# Fitting a minibinder to a YdhG-like domain

The surface in question was a stretch of β-strands and adjoining loops on a YdhG-like domain-containing protein from Chloroflexota. It presented aromatic and aliphatic side chains alongside histidines, lysines and small polar residues.

Target sequence: MTDKKIFTTIDEYISTFPGEIQAVLEKVRQTIRKAAPEAAETISYGIPTFNLNGKHLVFFAGWKHHLSLHPIPAGDEVFQQELSHYKRAKGTIQFPFDKPIPYDFVEQIVTLLQRESPEKER

The binder was a helical miniprotein of 63 residues, which at the outset had no reliably modeled position on the target.

Starting binder sequence: MSMEELRRFAYDLAAEMYRFPKMARKLIRRYEELKNDPSLEMEERQEQILELIGNHAMAFEAQ

Modelled complex:
């Protein structure tokens, strides 16, 4: 059987969700692109992934009742305090769909992941 | 995502973990527990298995 995973895109992934969830996932995608304009989109193990400098920077996934991002950056104490308001599962952070998605916090997460990457030093 | 696809992703990831056999065995053990858990409805089962795969994929990449 031909392995079609080589050609799977985040567009195709998002299209499998209900319409209102598609809009949320698209906005998360665009928020990540804004924070990491040099990152490339891909799919890893069926999950949307952004790669920077040949390494996974962040992935996000939609579930029935929430979306998740992985990994969680270290950040500072202020970031950790804000992070404490959200549910976590083994290195992922969860954002329920029935509450406003904190796109500014998503952007902050991706910004920190870039800063914590060794290839972002100048 | 169908259960057949989820099984394939779990075993493909475990095969990539040949240098980390404890991690691979844990992934498959947890997958089998979720697959066989009679208290889970099918959609809940699928979500938990996909979350398991994603978490292990990221942990493996950190190695």
């Amino acid at each position: 059987m031909t392995d079609k995973k080589i050609f799977t895109t985040i567009d195709e992934y998002i299209s499998t969700f209900p319409g209102e969830i598609q809009a949320v996932l698209e906005k998360v995608r665009q928020t990540i692109r804004k924070a990491a304009p040099e990152a490339a989109e891909t799919i890893s193990y069926g999950i949307p992934t952004f790669n920077l400098n040949g390494k996974h920077l962040v992935f996000f996934a939609g579930w029935k009742h929430h979306l998740s991002l992985h990994p969680i950056p270290a950040g500072d104490e202020v970031f950790q305090q804000e992070l404490s308001h959200y549910k976590r599962a083994k290195g992922t952070i969860q954002f329920p769909f029935d509450k406003p998605i904190p796109y500014d916090f998503v952007e902050q997460i991706v910004t920190l992941l870039q800063r914590e990457s060794p290839e972002k030093e100048r | 995502m169908s259960m057949e696809e989820l099984r394939r992703f779990a075993y493909d990831l475990a095969a990539e973990m040949y240098r980390f056999p404890k991690m691979a065995r844990k992934l498959i053990r947890r997958y089998e527990e979720l697959k066989n858990d009679p208290s889970l409805e099918m959609e809940e089962r699928q979500e938990q298995i996909l979350e398991l795969i994603g978490n292990h994929a990221m942990a493996f990449e950190a190695q």

All structures and binding effects described here were computed, and none was checked by experiment. Each trial made one swap in the incumbent, the best design up to that point, and was judged against it.

## Trial 1: E43L

Leucine replaced E43 in the binder's third helix, where no contacts could yet be assigned. The variant ranked worse, and the starting design remained the incumbent. It too lacked a dependable binding position, so the contacts offered no explanation.

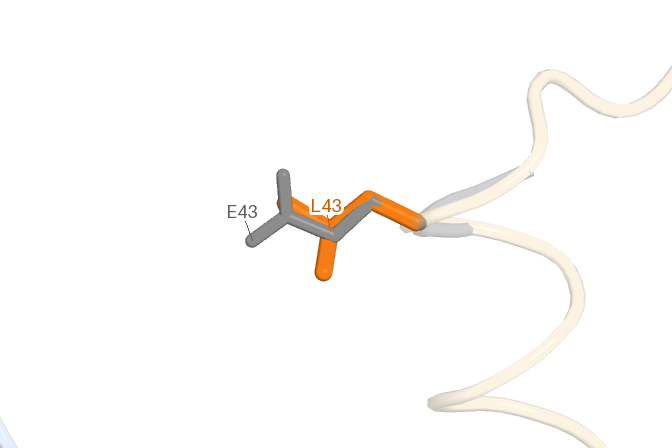
The E43L swap, with no target residue near enough to draw; close-ups show the old side chain in gray, the new one in orange and target residues in blue. Dashes in these pictures mark polar contacts in a single prediction; the text follows the consensus of the predictions, so the two can differ.

## Trial 2: E51S

Further along that helix, binder E51, likewise without assignable contacts, became serine. Predicted affinity rose sharply, and E51S became the incumbent. The binder now had a defined position, with S51 hydrogen-bonded to the backbone of target K90. A short side chain probably let the helix approach a loop that the longer glutamate had crowded.

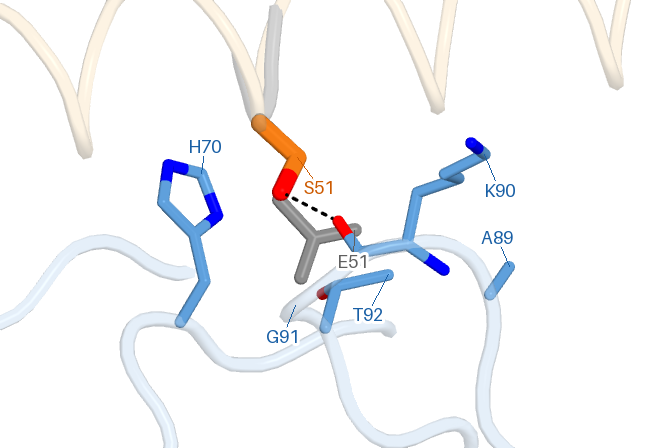
E51S beside target H70, A89, K90, G91 and T92.

## Trial 3: S2T

Binder S2, in the N-terminal loop, had no persistent contact with the target and was changed to threonine. The ranking was essentially unchanged, and serine stayed. Threonine made no lasting contact either, so its extra methyl group presumably had nothing to rest against.

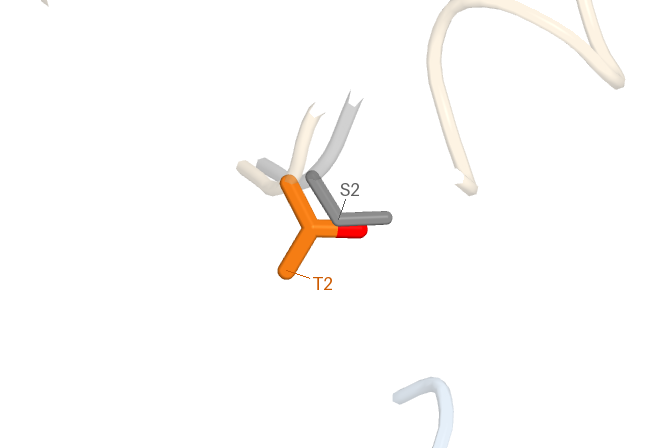
S2T, with no target residue within drawing range.

## Trial 4: Q46T

Threonine took the place of binder Q46, a third-helix residue lying against target W63. The swap was predicted to strengthen binding and joined E51S in the incumbent. T46 still touched W63, while binder E47 gained contact with target S68, and binder S51 with target H70 and T92. The more compact side chain may have allowed the neighboring helical turns to settle closer.

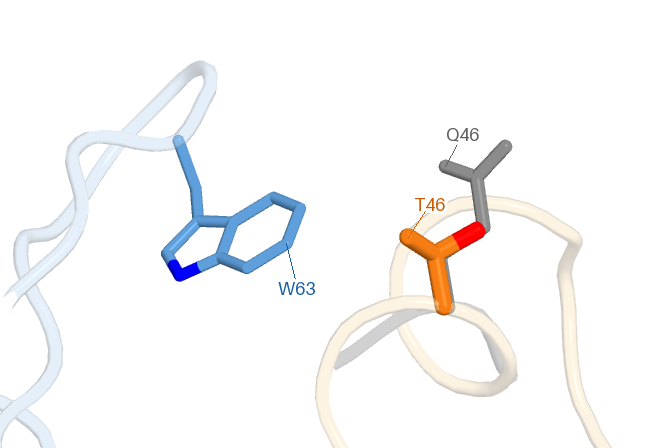
Q46T next to target W63.

## Trial 5: I53Y

Binder I53, which rested on target Y45, was exchanged for tyrosine. This ranked far worse, and isoleucine was kept. The variant could no longer be placed reliably on the target. A long, rigid ring with a polar tip probably did not fit the space that isoleucine had filled beside Y45.

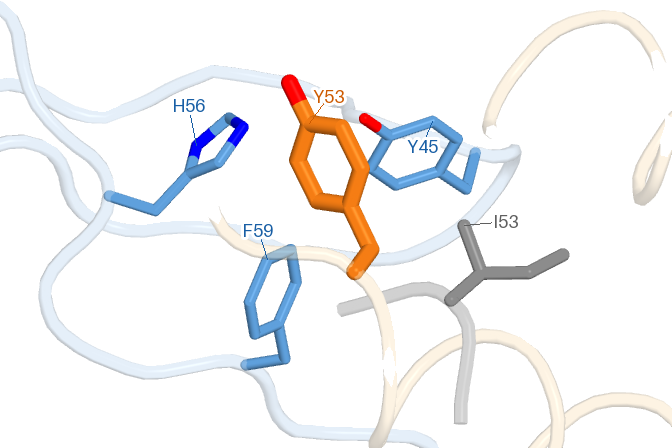
I53Y in superimposed designs, with target Y45, H56 and F59.

## Trial 6: L50P

Binder L50 nestled against target Y45, I47 and W63, and its backbone formed a hydrogen bond with target H70. Substituting proline was predicted to weaken binding greatly, so the incumbent stood. No dependable binding position survived. Proline lacks the amide hydrogen needed in mid-helix, so it likely distorted the helix while also removing much of leucine's hydrophobic surface. The trial could not separate those effects.

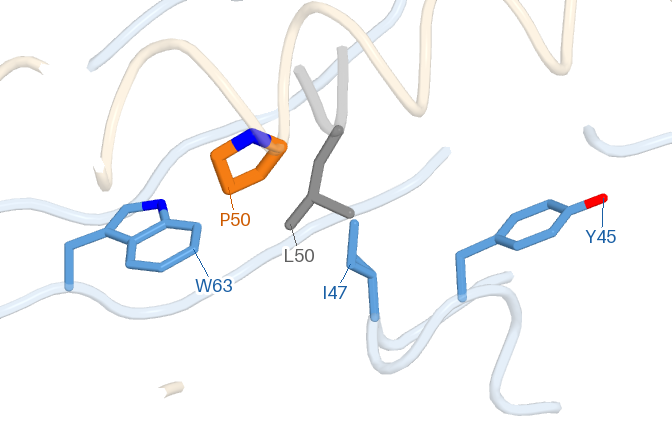
L50P among target Y45, I47 and W63.

## Trial 7: E47D

Binder E47 touched target W63, H66, S68 and T92 and made hydrogen bonds to H66 and Q94. Aspartate shortened it by one methylene while preserving its charge. Predicted affinity fell steeply, and glutamate stayed. The placement of the binder became uncertain. Charge alone was evidently insufficient, perhaps because the shorter side chain could not reach the same partners.

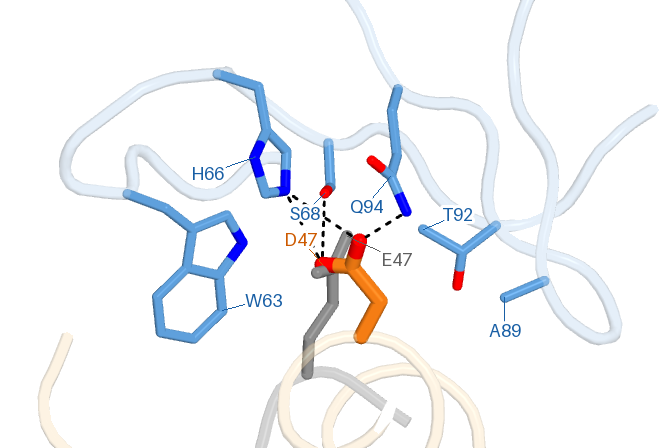
E47D with target W63, H66, S68, T92 and Q94.

## Trial 8: E5M

In the binder's first helix, E5 lay against target K4 and was replaced by methionine. The variant ranked about level with the incumbent and was not adopted. M5 retained the K4 contact and also reached target I6. The added nonpolar contact may have been too peripheral to matter, or may have offset a lost attraction to the lysine.

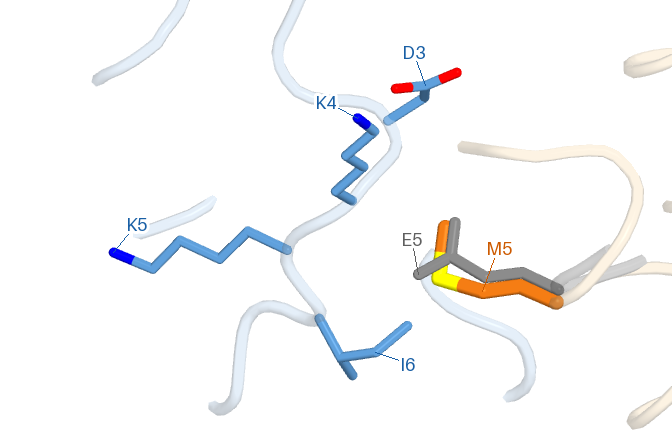
E5M beside target D3, K4, K5 and I6.

## Trial 9: F60L

Binder F60, near the end of the third helix, had no consistent target partner and became leucine. Predicted binding hardly moved, and phenylalanine remained. L60 also stayed clear of the target, while binder L50 lost its contact with target I47. Neither that particular contact nor the ring at position 60 seemed essential.

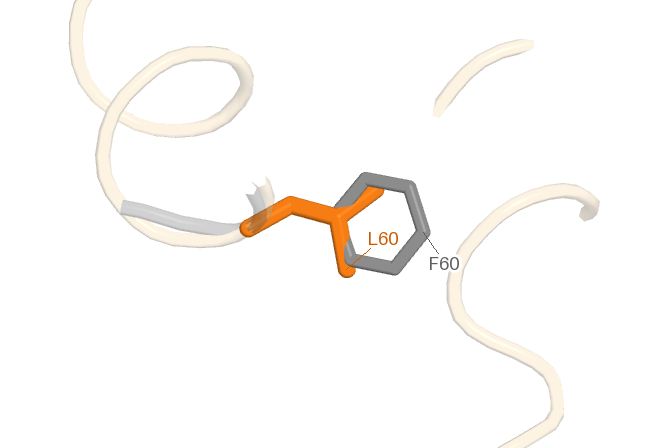
F60L, with no target residue close enough to show.

## Trial 10: R30G

Glycine replaced R30, a residue of the binder's second helix with no stable target contact. The two designs ranked about equally, leaving the incumbent in place. G30 did not engage the target, although binder E43 picked up a contact with target K64. Glycine generally destabilizes helices, so this neutral result was no assurance that folding would be unaffected.

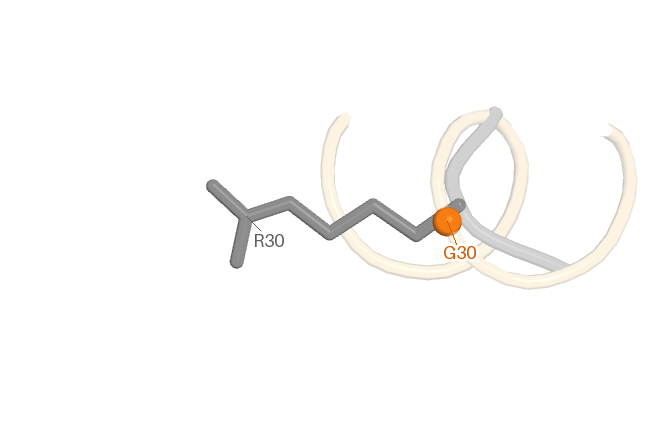
R30G, with no target residue nearby to draw.

## Trial 11: E5F

Binder E5, the neighbor of target K4, was next changed to phenylalanine. No appreciable change in affinity was predicted, and the swap was set aside. F5 touched target I6 instead of K4, and binder E47 lost contact with target S68. With acidic, flexible nonpolar and aromatic residues all ranking alike, position 5 appeared to be a permissive edge of the interface.

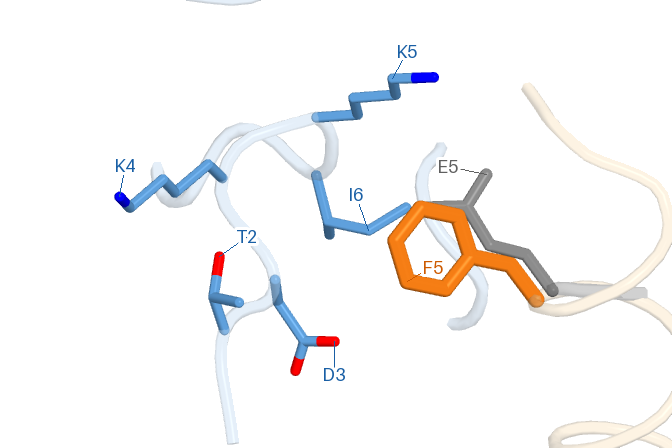
E5F alongside target T2, D3, K4, K5 and I6.

## Trial 12: E4S

Serine was substituted for binder E4, a first-helix residue without a lasting target contact. The ranking held steady, as did the incumbent. S4 found no partner either, suggesting that the glutamate's charge had contributed little despite the nearby target K4.

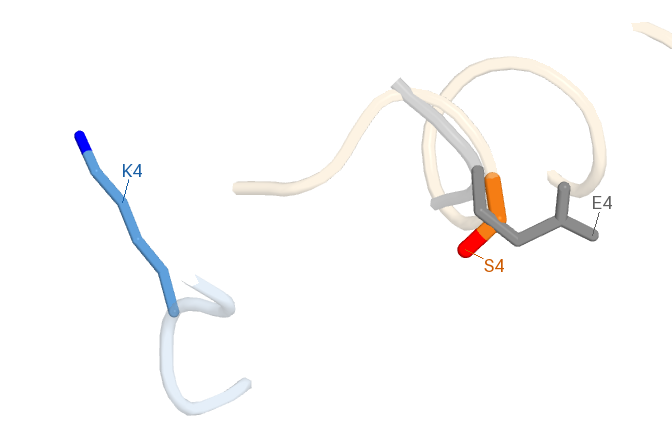
E4S near target K4.

## Trial 13: S51D

Binder S51, touching target H70 and T92 and hydrogen-bonded to the K90 backbone, became aspartate. Predicted affinity stayed about the same, and serine was retained.

In place of the K90 bond, D51 formed hydrogen bonds with target H70 and T92 and with the backbones of G91 and T92, and it lay against G91. Binder F9 gained contact with target G46, and binder E47 a hydrogen bond to target W63. However, E47 lost its contacts with target S68 and T92, and binder L50 lost target Y45. These gains and losses may have canceled. Since aspartate was tolerated, the original glutamate's drawback was more likely length than charge.

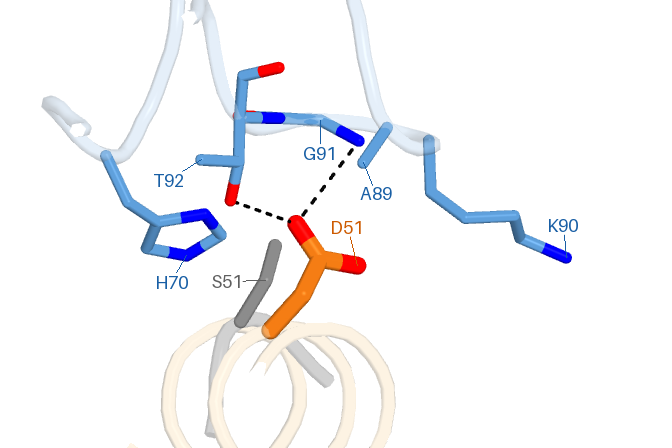
S51D with target H70, A89, K90, G91 and T92.

## Trial 14: E61L

Near the binder's C-terminus, E61 leaned on target K55 and H56 and hydrogen-bonded to the backbone of that histidine. Leucine in its place was predicted to diminish binding severely and was rejected. The model no longer settled on a trustworthy position for the binder. Leucine's side chain could neither accept a hydrogen bond nor complement the lysine's charge, which plausibly cost this end of the helix its anchor.

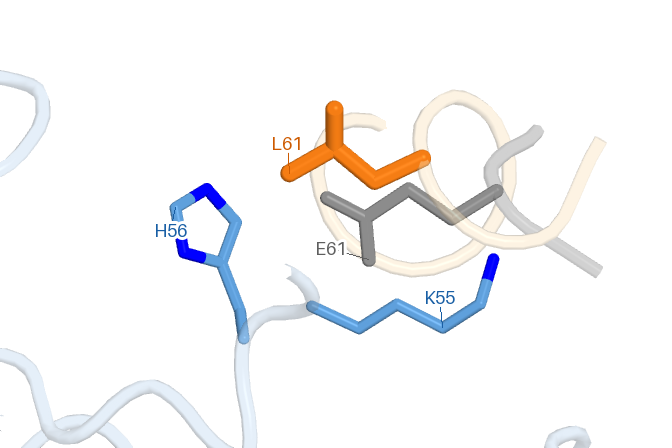
E61L beside target K55 and H56.

## Trial 15: E47L

Leucine was tried at binder E47, which contacted target W63, H66, S68 and T92 and was hydrogen-bonded to H66 and Q94. The variant ranked much worse, so the incumbent was unchanged. L47 still sat against target W63, T92 and Q94, but the hydrogen bonds were gone, along with the H66 and S68 contacts. Taken with E47D, this suggested that the site needed both glutamate's reach and its polar tip.

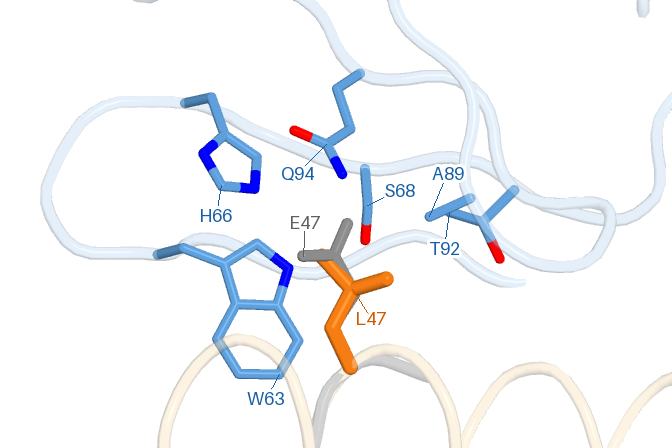
E47L with target W63, H66, S68, T92 and Q94.

## Trial 16: E4Q

Binder E4, which had no regular contact with the target, was converted to its uncharged counterpart, glutamine. The prediction was much the same, and glutamate stayed. Q4 also remained unengaged, consistent with the indifference to charge seen with E4S.

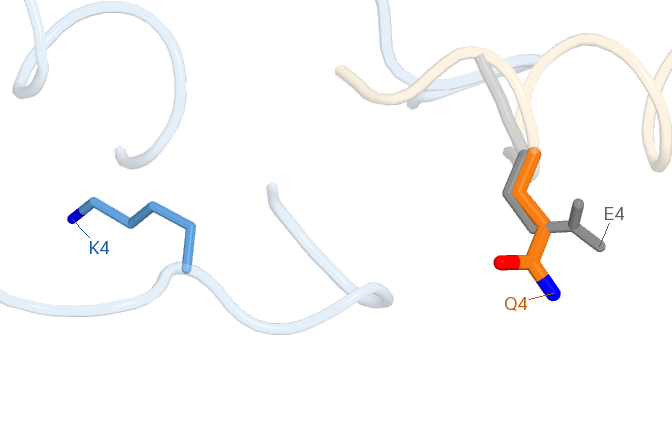
E4Q near target K4.

## The resulting design

The best design carried Q46T/E51S. It ranked far better than the start and had a confidently predicted interface.

Final binder sequence: MSMEELRRFAYDLAAEMYRFPKMARKLIRRYEELKNDPSLEMEERTEQILSLIGNHAMAFEAQ

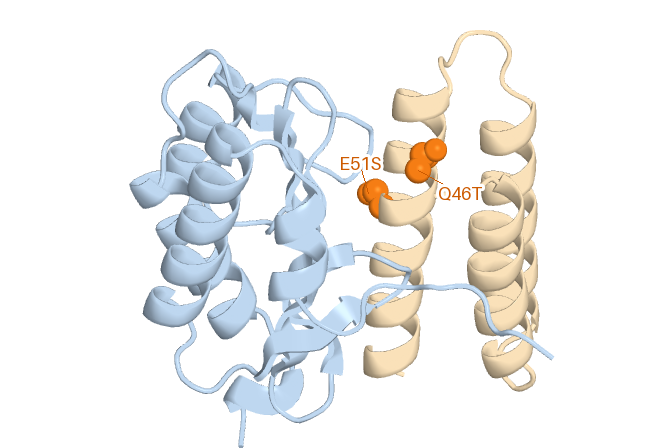
The whole final complex, with the target in pale blue, the binder in pale orange and the side chains that differ from the start as orange spheres.

## What this target wants from a binder

The predictions favored a helix, here the binder's third, that set nonpolar side chains against the target's aromatic residues and polar ones where they could reach hydrogen-bonding partners. Binder L50 covered target Y45, I47 and W63, with binder I53 also resting on Y45. Binder F9 and A57 added to the Y45 contact, and M58 met target H56, L57, F59 and P71, although these positions were never varied.

Glutamate was favored at binder position 47, reaching target H66 and Q94, and at 61, beside target K55 and H56. Binder E43 touched target W63 and bonded to the K64 backbone, but its only test came before the binder had a defined position. Binder N55 supplied an untested hydrogen bond to the target's G91 backbone.

Compact side chains were preferred at the improved sites: threonine at binder position 46 against target W63, and serine or aspartate at 51 against the target's K90–T92 loop. Swaps at binder positions 2, 4, 5, 30 and 60 made little predicted difference, and extra contacts did not by themselves raise a design's rank.

The predictions argued against a long side chain like glutamate at binder position 51, proline at 50, a bulky ring like tyrosine at 53, shortening E47, and replacing the interface glutamates with leucine.